# Fitting a nanobody to a bacterial phosphatase

The starting design is a 114-residue nanobody that meets its target, a dual specificity protein phosphatase family protein from a Planctomycetaceae bacterium, with all three CDR loops and part of its framework. All structures and outcomes here are inferred from structure prediction, not measured.

Target: MRRIESSHLWIGHVGDGRNYRRLFDEGISVIVRLAIEEEPLTAPREFTVLRFPLHDGGNTPDVLRFAVEAVAHIVRSELPSLVCCSAGMSRSPAVTAAAISLVDGRNLSQCLEHVTRGGAADVSPSLWQELCDLKRH

Starting nanobody: QVQLQESGGGLVQAGGSLRLSCAASGSTISGAVAGWYRQAPGKQREFVAISLSGRTLYAGSVKGRFTISRDNAKNTVYLQMNSLEPEDTAVYYCNVDRGRDEYWGQGTQVTVSA

Folding the sequences together gives this model.
């Protein structure tokens, strides 16, 4: 997992979301799990866990909007948080970029650049188009 | 005052190629997010290609056929379009995004005949 520059947010893969020792050491108290294929596992009681079962493209607008708005609330609250999906390369960077865009008013493409800078990413084109469509509505 | 001028559009038969150019003036494209979008009549504008720092993102319908590139010395963004199909018919728009400053070209028509 890696921290997004100038924020309290981390993005990562499913393994990062289960590495509770590291999450405690980084002061992370909120885990957002975006992968529909991830089995819903119990975390230690100290964590707030939000689960949004997203596909890597092909989500309904309401489900996707709910995930983006929940992460946007976390951004506004400045809570140290991890946003994770299966590989940490598509859903987590894309949803996080959309959430930051909602909060600070930066354009969606610039937020994606910011979130993916210096790290691995392979954002699904269909998921990205769905996020662009949400911004317009 | 930043301006984007698209060129290179036109009429082409299916299977053909076109190269779109977007020349920027009034600001550098270095360090900016550059992209190409398209809009067919009666449809919503969709992304085609986005050039990020060190990586690119393509719409699934154009991946493998289209290539975005830039020449910072000429302050120009390109879209090489190969293996064109009638479904690619649209007005193509260049976008340059520097965060709070976002610029659009006026568009160039691409028409692909069967």
């Amino acid at each position: 997992m890696r921290r997004i520059e100038s924020s309290h947010l981390w993005i990562g893969h499913v393994g990062d979301g289960r590495n509770y020792r590291r999450l405690f050491d980084e002061g992370i108290s909120v885990i957002v799990r975006l992968a529909i294929e991830e089995e819903p596992l119990t975390a230690p009681r100290e964590f707030t866990v939000l689960r949004f079962p997203l596909h890597d493209g092909g989500n309904t607008p309401d489900v996707l909007r709910f995930a983006v708005e929940a992460v946007a609330h976390i951004v506004r609250s400045e809570l140290p948080s991890l946003v994770c999906c299966s590989a940490g390369m598509s859903r987590s960077p894309a949803v996080t970029a959309a959430a930051i865009s909602l909060v600070d008013g930066r354009n969606l493409s610039q937020c994606l650049e910011h979130v993916t800078r210096g790290g691995a990413a392979d954002v699904s084109p269909s998921l990205w188009q769905e996020l662009c469509d949400l911004k317009r509505h | 005052q930043v301006q984007l001028q698209e060129s290179g559009g036109g009429l082409v038969q299916a299977g053909g190629s076109l190269r779109l150019s977007c020349a920027a003036s009034g600001s550098t494209i270095s360090g900016a997010v550059a992209g190409w979008y398209r809009q067919a009549p009666g449809k919503q504008r969709e992304f085609v290609a986005i050039s990020l720092s060190g990586r690119t993102l393509y719409a699934g319908s154009v991946k493998g056929r289209f290539t975005i590139s830039r020449d910072n010395a000429k302050n120009t963004v390109y879209l090489q379009m190969n293996s064109l199909e009638p479904e690619d018919t649209a007005v193509y728009y260049c976008n340059v995004d520097r965060g709070r400053d976002e610029y659009w070209g006026q568009g160039t028509q691409v028409t692909v005949s069967a």

Numbering runs sequentially along each chain, not by an antibody scheme. Binder F47, I50 and L57 gather around target W128, while binder V33 and L52 rest on the helix carrying target S109 to E113. Binder S53 and R55 add hydrogen bonds nearby, and CDR3 lies against the loop around target N107.

Each mutant is made from, and compared with, the parent: the best design so far. Edits are always in the binder.

## The CDR loops and their polar contacts

Compared with the parent, does S to A at position 53 improve binding?

Prediction: No, binding declines. In CDR2, binder S53 hydrogen bonds through its backbone to target E113, and the mutant has no reliable placement on the target. Alanine keeps that backbone, so the contact does not explain the decline. A small polar side chain may simply suit the neighbouring glutamate.

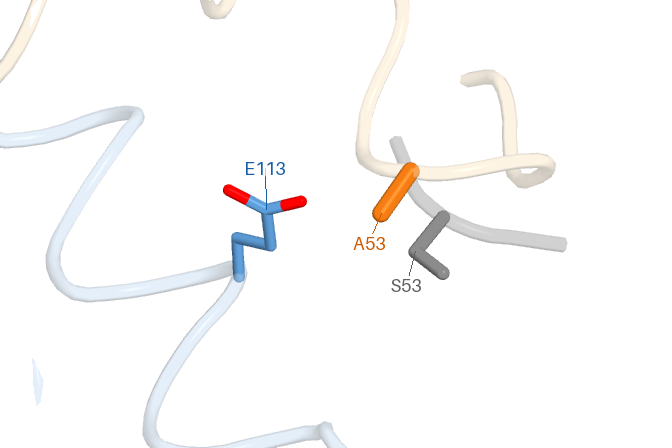
S to A at position 53 beside target E113, with the old side chain gray, the new one orange and the target blue. Throughout, dashed lines are the polar contacts of just the one model drawn; a bond that most other predictions lack is treated as absent in the text.

Good or bad for binding: R to I at position 100?

Prediction: Bad. In CDR3, binder R100 hydrogen bonds to the backbone of target D104, which an isoleucine side chain cannot do. That loss may matter in this parent, but the mutant's pose is too uncertain to tell.

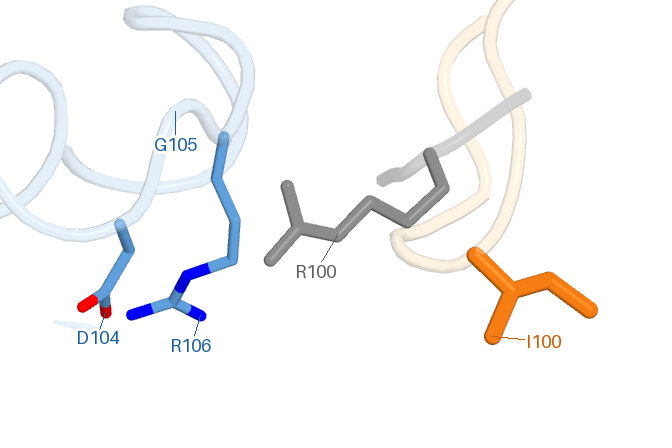
R to I at position 100, with target D104, G105 and R106.

How does G to T at position 31, together with R to I at position 100, compare with the parent in affinity?

Prediction: It falls short. Binder G31, in CDR1, has no consistent target partner, and position 100 again gives up the side chain that reaches target D104. The complex remains uncertain, so adding threonine does not rescue it.

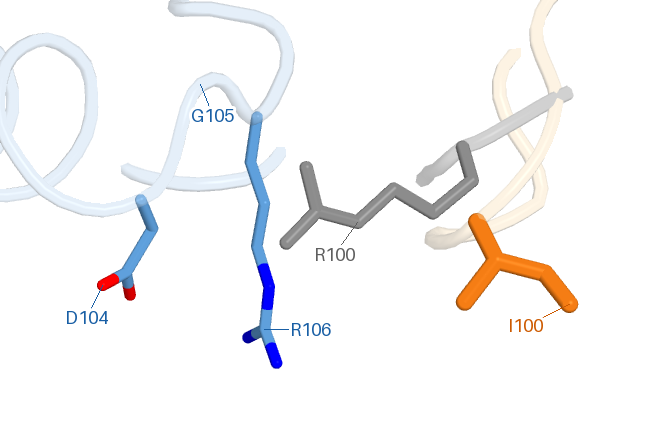
R to I at position 100 in the double mutant, near target D104, G105 and R106.

Does R to L at position 98 reduce binding?

Prediction: No, binding holds, and the parent stays. Either side chain at this CDR3 position only grazes target Q110, which suggests that the charge does little here. Elsewhere, binder R55 gains packing against target T116.

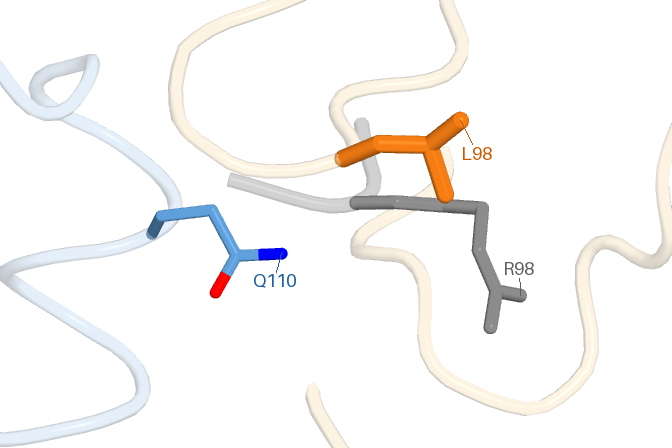
R to L at position 98, next to target Q110.

## CDR2 and the target helix

Will the target be bound less tightly after I to T at position 50 and L to V at position 52?

Prediction: Yes, less tightly. Binder I50 lies against target W128, and binder L52 against target L112 and E113. The mutant cannot be placed with confidence. Both edits shrink hydrophobic side chains and may leave this surface poorly covered, but their effects cannot be separated.

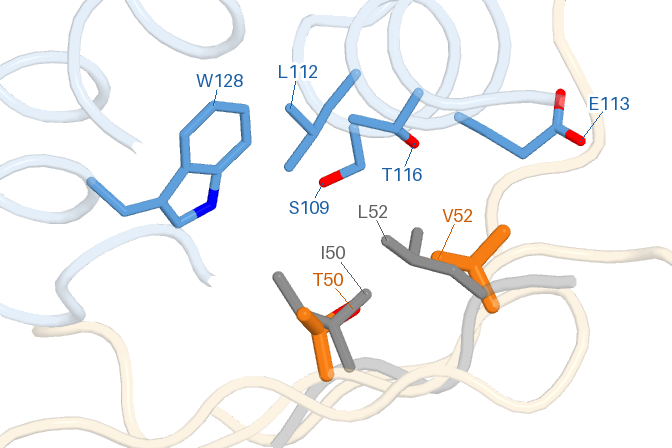
I to T at position 50 and L to V at position 52, with target S109, L112, E113, T116 and W128.

Does S to Y at position 53 improve on the parent's binding?

Prediction: No, binding declines. The parent's backbone bond to target E113 gives way to an uncertain pose. Tyrosine keeps a hydroxyl but carries it on a long, rigid ring. Taken with the alanine result, this suggests that both size and polarity matter here.

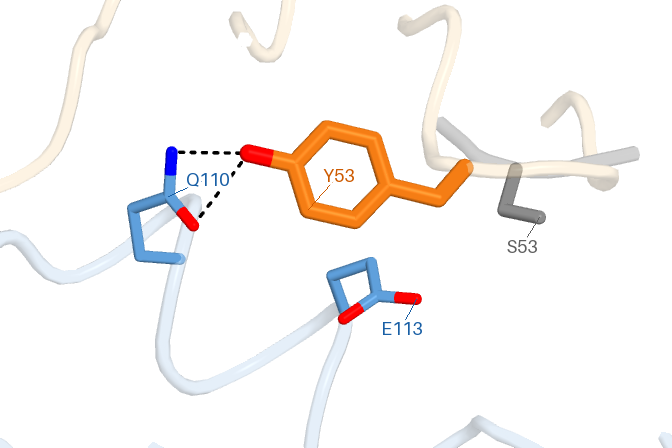
S to Y at position 53, with target Q110 and E113.

Is R to G at position 55, paired with R to I at position 100, good or bad for binding?

Prediction: Good, and both edits pass into the new parent. Binder R55 gives up hydrogen bonds to target T116 and G119, and binder R100 its bond to target D104. Neither replacement makes a steady contact in this mutant. Binder S53 gains a side-chain bond to target E113, and binder E102 one to target N107, while binder D97 and G99 lose contacts around target N107 and S109.

Since isoleucine alone fares worse, glycine makes the difference in this pairing, perhaps by letting CDR2 settle differently. Its effect without the isoleucine is unknown.

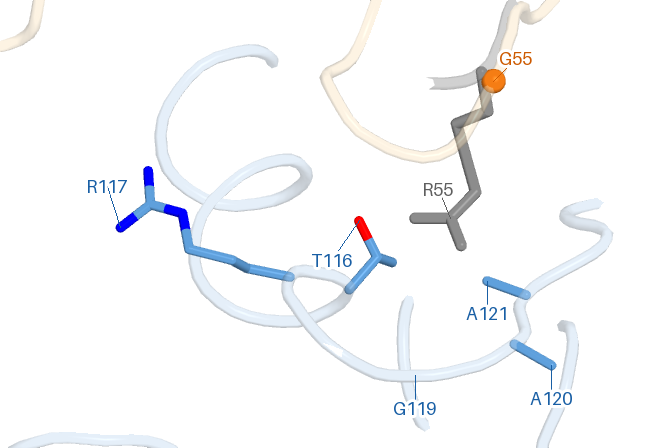
R to G at position 55, with target T116, R117, G119, A120 and A121.

How does G to Y at position 54 compare with the parent in affinity?

Prediction: It far outperforms the parent and replaces it. Binder G54 only brushes target E113, whereas tyrosine rests against target T116 and A121, where the helix gives way to a loop. The broad ring probably covers surface that glycine, with no side chain, leaves exposed.

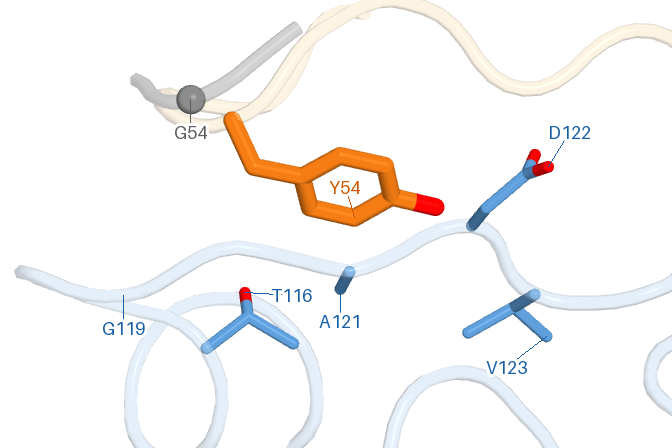
G to Y at position 54, with target T116, G119, A121, D122 and V123.

Do S to F at position 53 and Y to N at position 54 reduce binding?

Prediction: Yes, greatly. Phenylalanine lacks the hydroxyl that bonds to target E113, and asparagine lacks the ring that covers target T116 and A121. No dependable pose emerges, and either edit or both could be responsible.

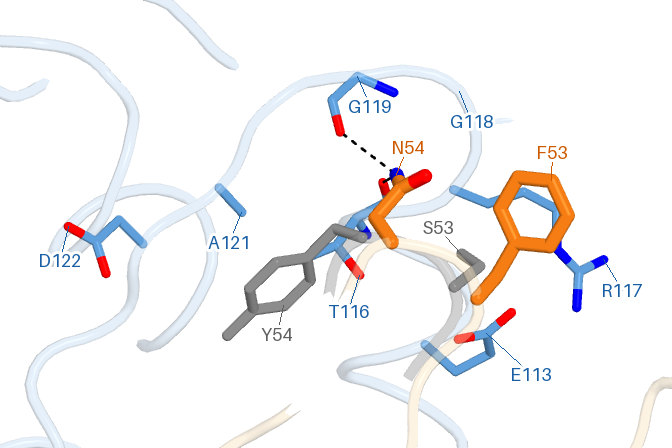
S to F at position 53 and Y to N at position 54, with target residues including E113, T116 and A121.

## The rim and the packed centre

Will the target be bound less tightly after G to T at position 31?

Prediction: No, about equally tightly, so the parent is unchanged. Neither residue holds a steady contact with the target, which may explain the tolerance. Binder Y54 gains a hydrogen bond to the backbone of target V123, without a clear benefit.

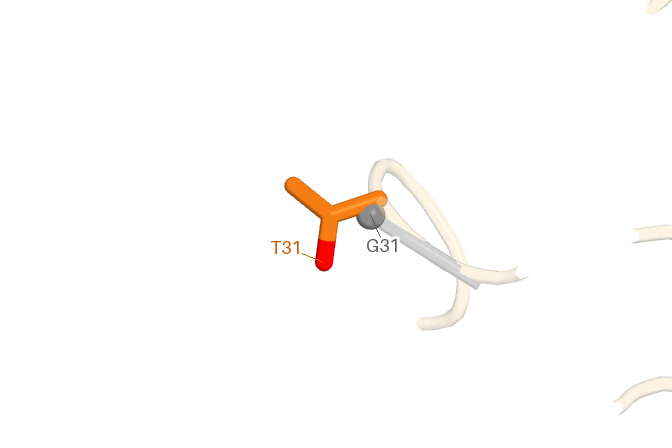
G to T at position 31, with no target residue near enough to draw.

Is binding better than the parent's after I to V at position 50 and Y to W at position 54?

Prediction: No, it declines sharply. In this parent binder I50 packs against target S109, which the shorter valine hardly reaches. Binder W54 still covers target T116 and A121 and adds a hydrogen bond to T116.

Elsewhere, binder Y37 gains a bond to target S109, but binder F47 loses its packing on target P125 and binder D97 its bond to target N107. The interface appears to shift, and neither edit can be singled out.

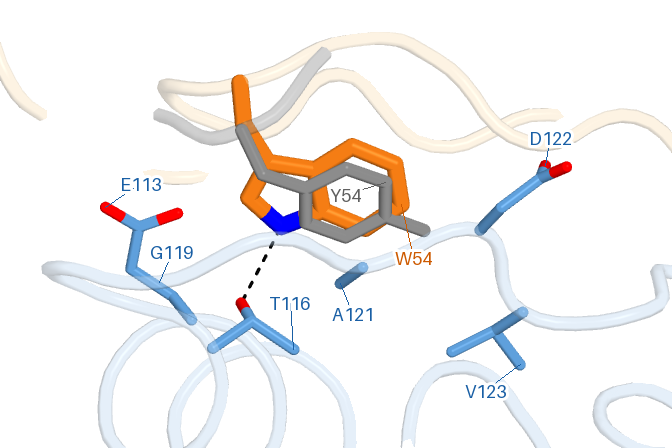
Y to W at position 54, with target E113, T116, G119, A121, D122 and V123.

Good or bad for binding: L to V at position 57?

Prediction: Very bad. Binder L57 nestles against the rings of target P125 and W128, and with valine the nanobody has no convincing placement. Valine is also hydrophobic, but it is shorter and branches nearer the backbone, so reach and shape probably matter on this patch.

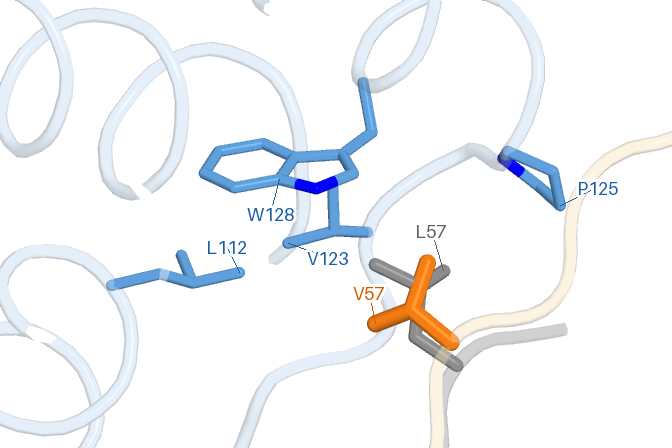
L to V at position 57, with target L112, V123, P125 and W128.

How does affinity compare with the parent's after L to I at position 52 and Y to S at position 58?

Prediction: It falls far short. Binder I52 still meets target L112 and E113, and binder S58 skims target P125 as the tyrosine does, so the local contacts do not explain the drop. One clue is that binder Y54 leaves target A121 for R117 and G118. Either edit might reposition CDR2.

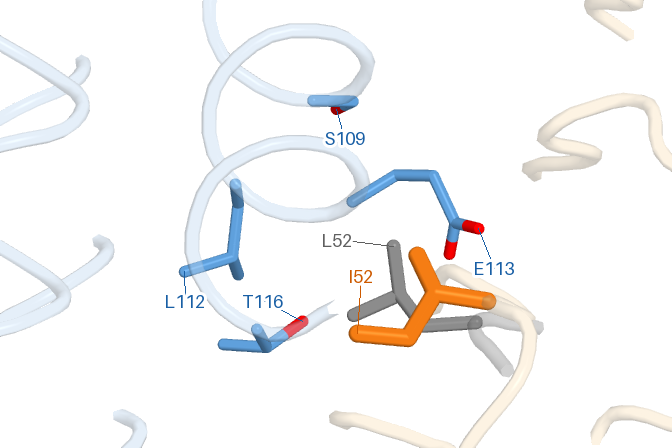
L to I at position 52, with target S109, L112, E113 and T116.

Does V to R at position 33 reduce binding?

Prediction: Yes, severely. Binder V33, in CDR1, fits against target S109, Q110 and E113, while the mutant's pose is unresolved. Arginine could in principle pair with the glutamate, but it is probably too bulky for a spot so close to the helix.

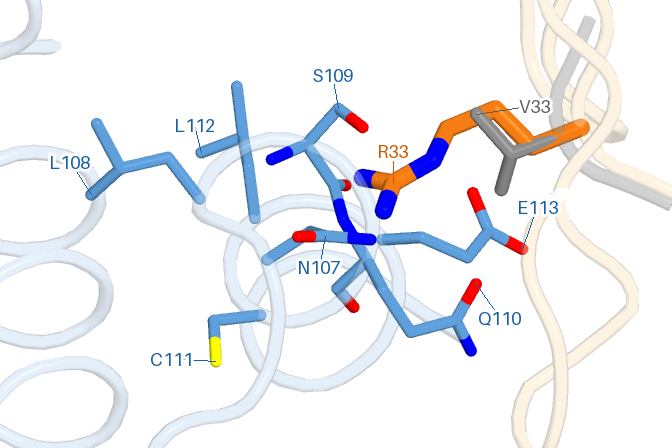
V to R at position 33, laid onto the parent's pose, with target N107 through E113.

Will the target be bound less tightly after G to T at position 31 and R to L at position 98?

Prediction: No, more tightly, and both edits are kept. Neither position has a steady contact in the parent, and both new residues lightly touch target Q110. Hydrogen bonds appear from binder F47, Y54 and D97 to target Q129, V123 and S109, respectively. Binder I50 loses its packing on target S109, and binder D97 and E102 lose bonds to target N107.

Each edit is about neutral alone, though the leucine is tried singly only in the starting design. The gain may come from a small resettling of the whole interface.

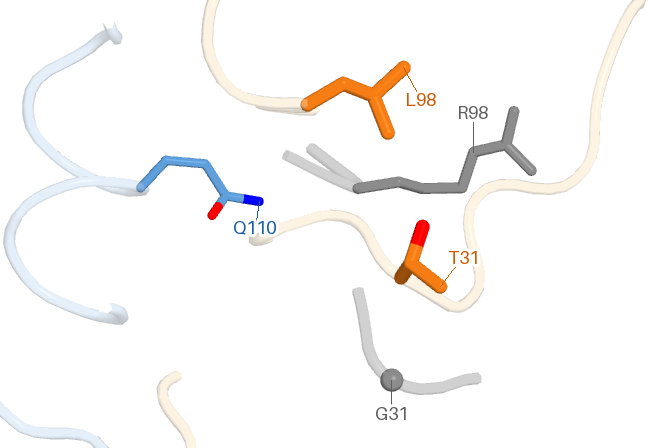
G to T at position 31 and R to L at position 98, with target Q110.

## The whole interface

This last mutant is the best design overall, with predicted binding far better than that of the start. It carries T31, Y54, G55, L98 and I100.

Final nanobody: QVQLQESGGGLVQAGGSLRLSCAASGSTISTAVAGWYRQAPGKQREFVAISLSYGTLYAGSVKGRFTISRDNAKNTVYLQMNSLEPEDTAVYYCNVDLGIDEYWGQGTQVTVSA

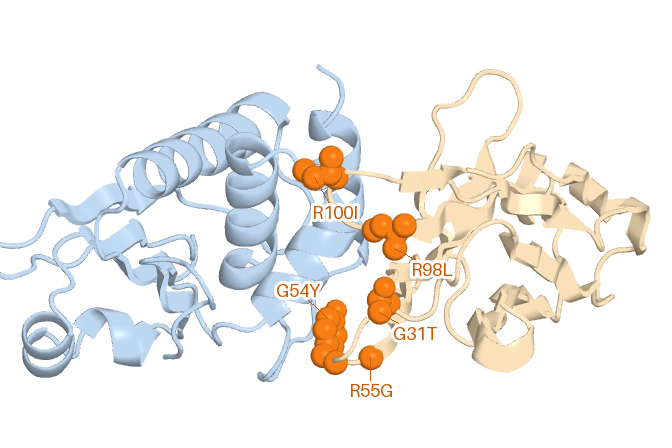
The final complex, with the target pale blue, the binder pale orange and side chains that differ from the start as orange spheres.

The predictions favor well-fitted hydrophobic side chains on two surfaces: binder F47 and L57 over target P125 and W128, and binder V33 and L52 along the helix around target E113. They also favor a small hydrogen-bonding serine at binder position 53, and a tyrosine at 54 that covers target T116 and A121 and bonds to the backbone of target V123.

CDR3 supplies a largely polar grip. In the final model, binder D97 bonds to target S109 and Q110, and the backbones of binder G99 and I100 bond to target N107. Binder I100 now also packs against target G105 and R106, though it is favored only in company with glycine at binder position 55. At the rim, binder T31 and L98 are favored as a pair.

The predictions argue against arginine at binder position 33, alanine or an aromatic ring at 53, and a shorter side chain at 57. Changes at 50 and 52, and replacements for Y54, also fare poorly, though only paired edits test them. On the packed surfaces of this target, even a conservative swap deserves caution.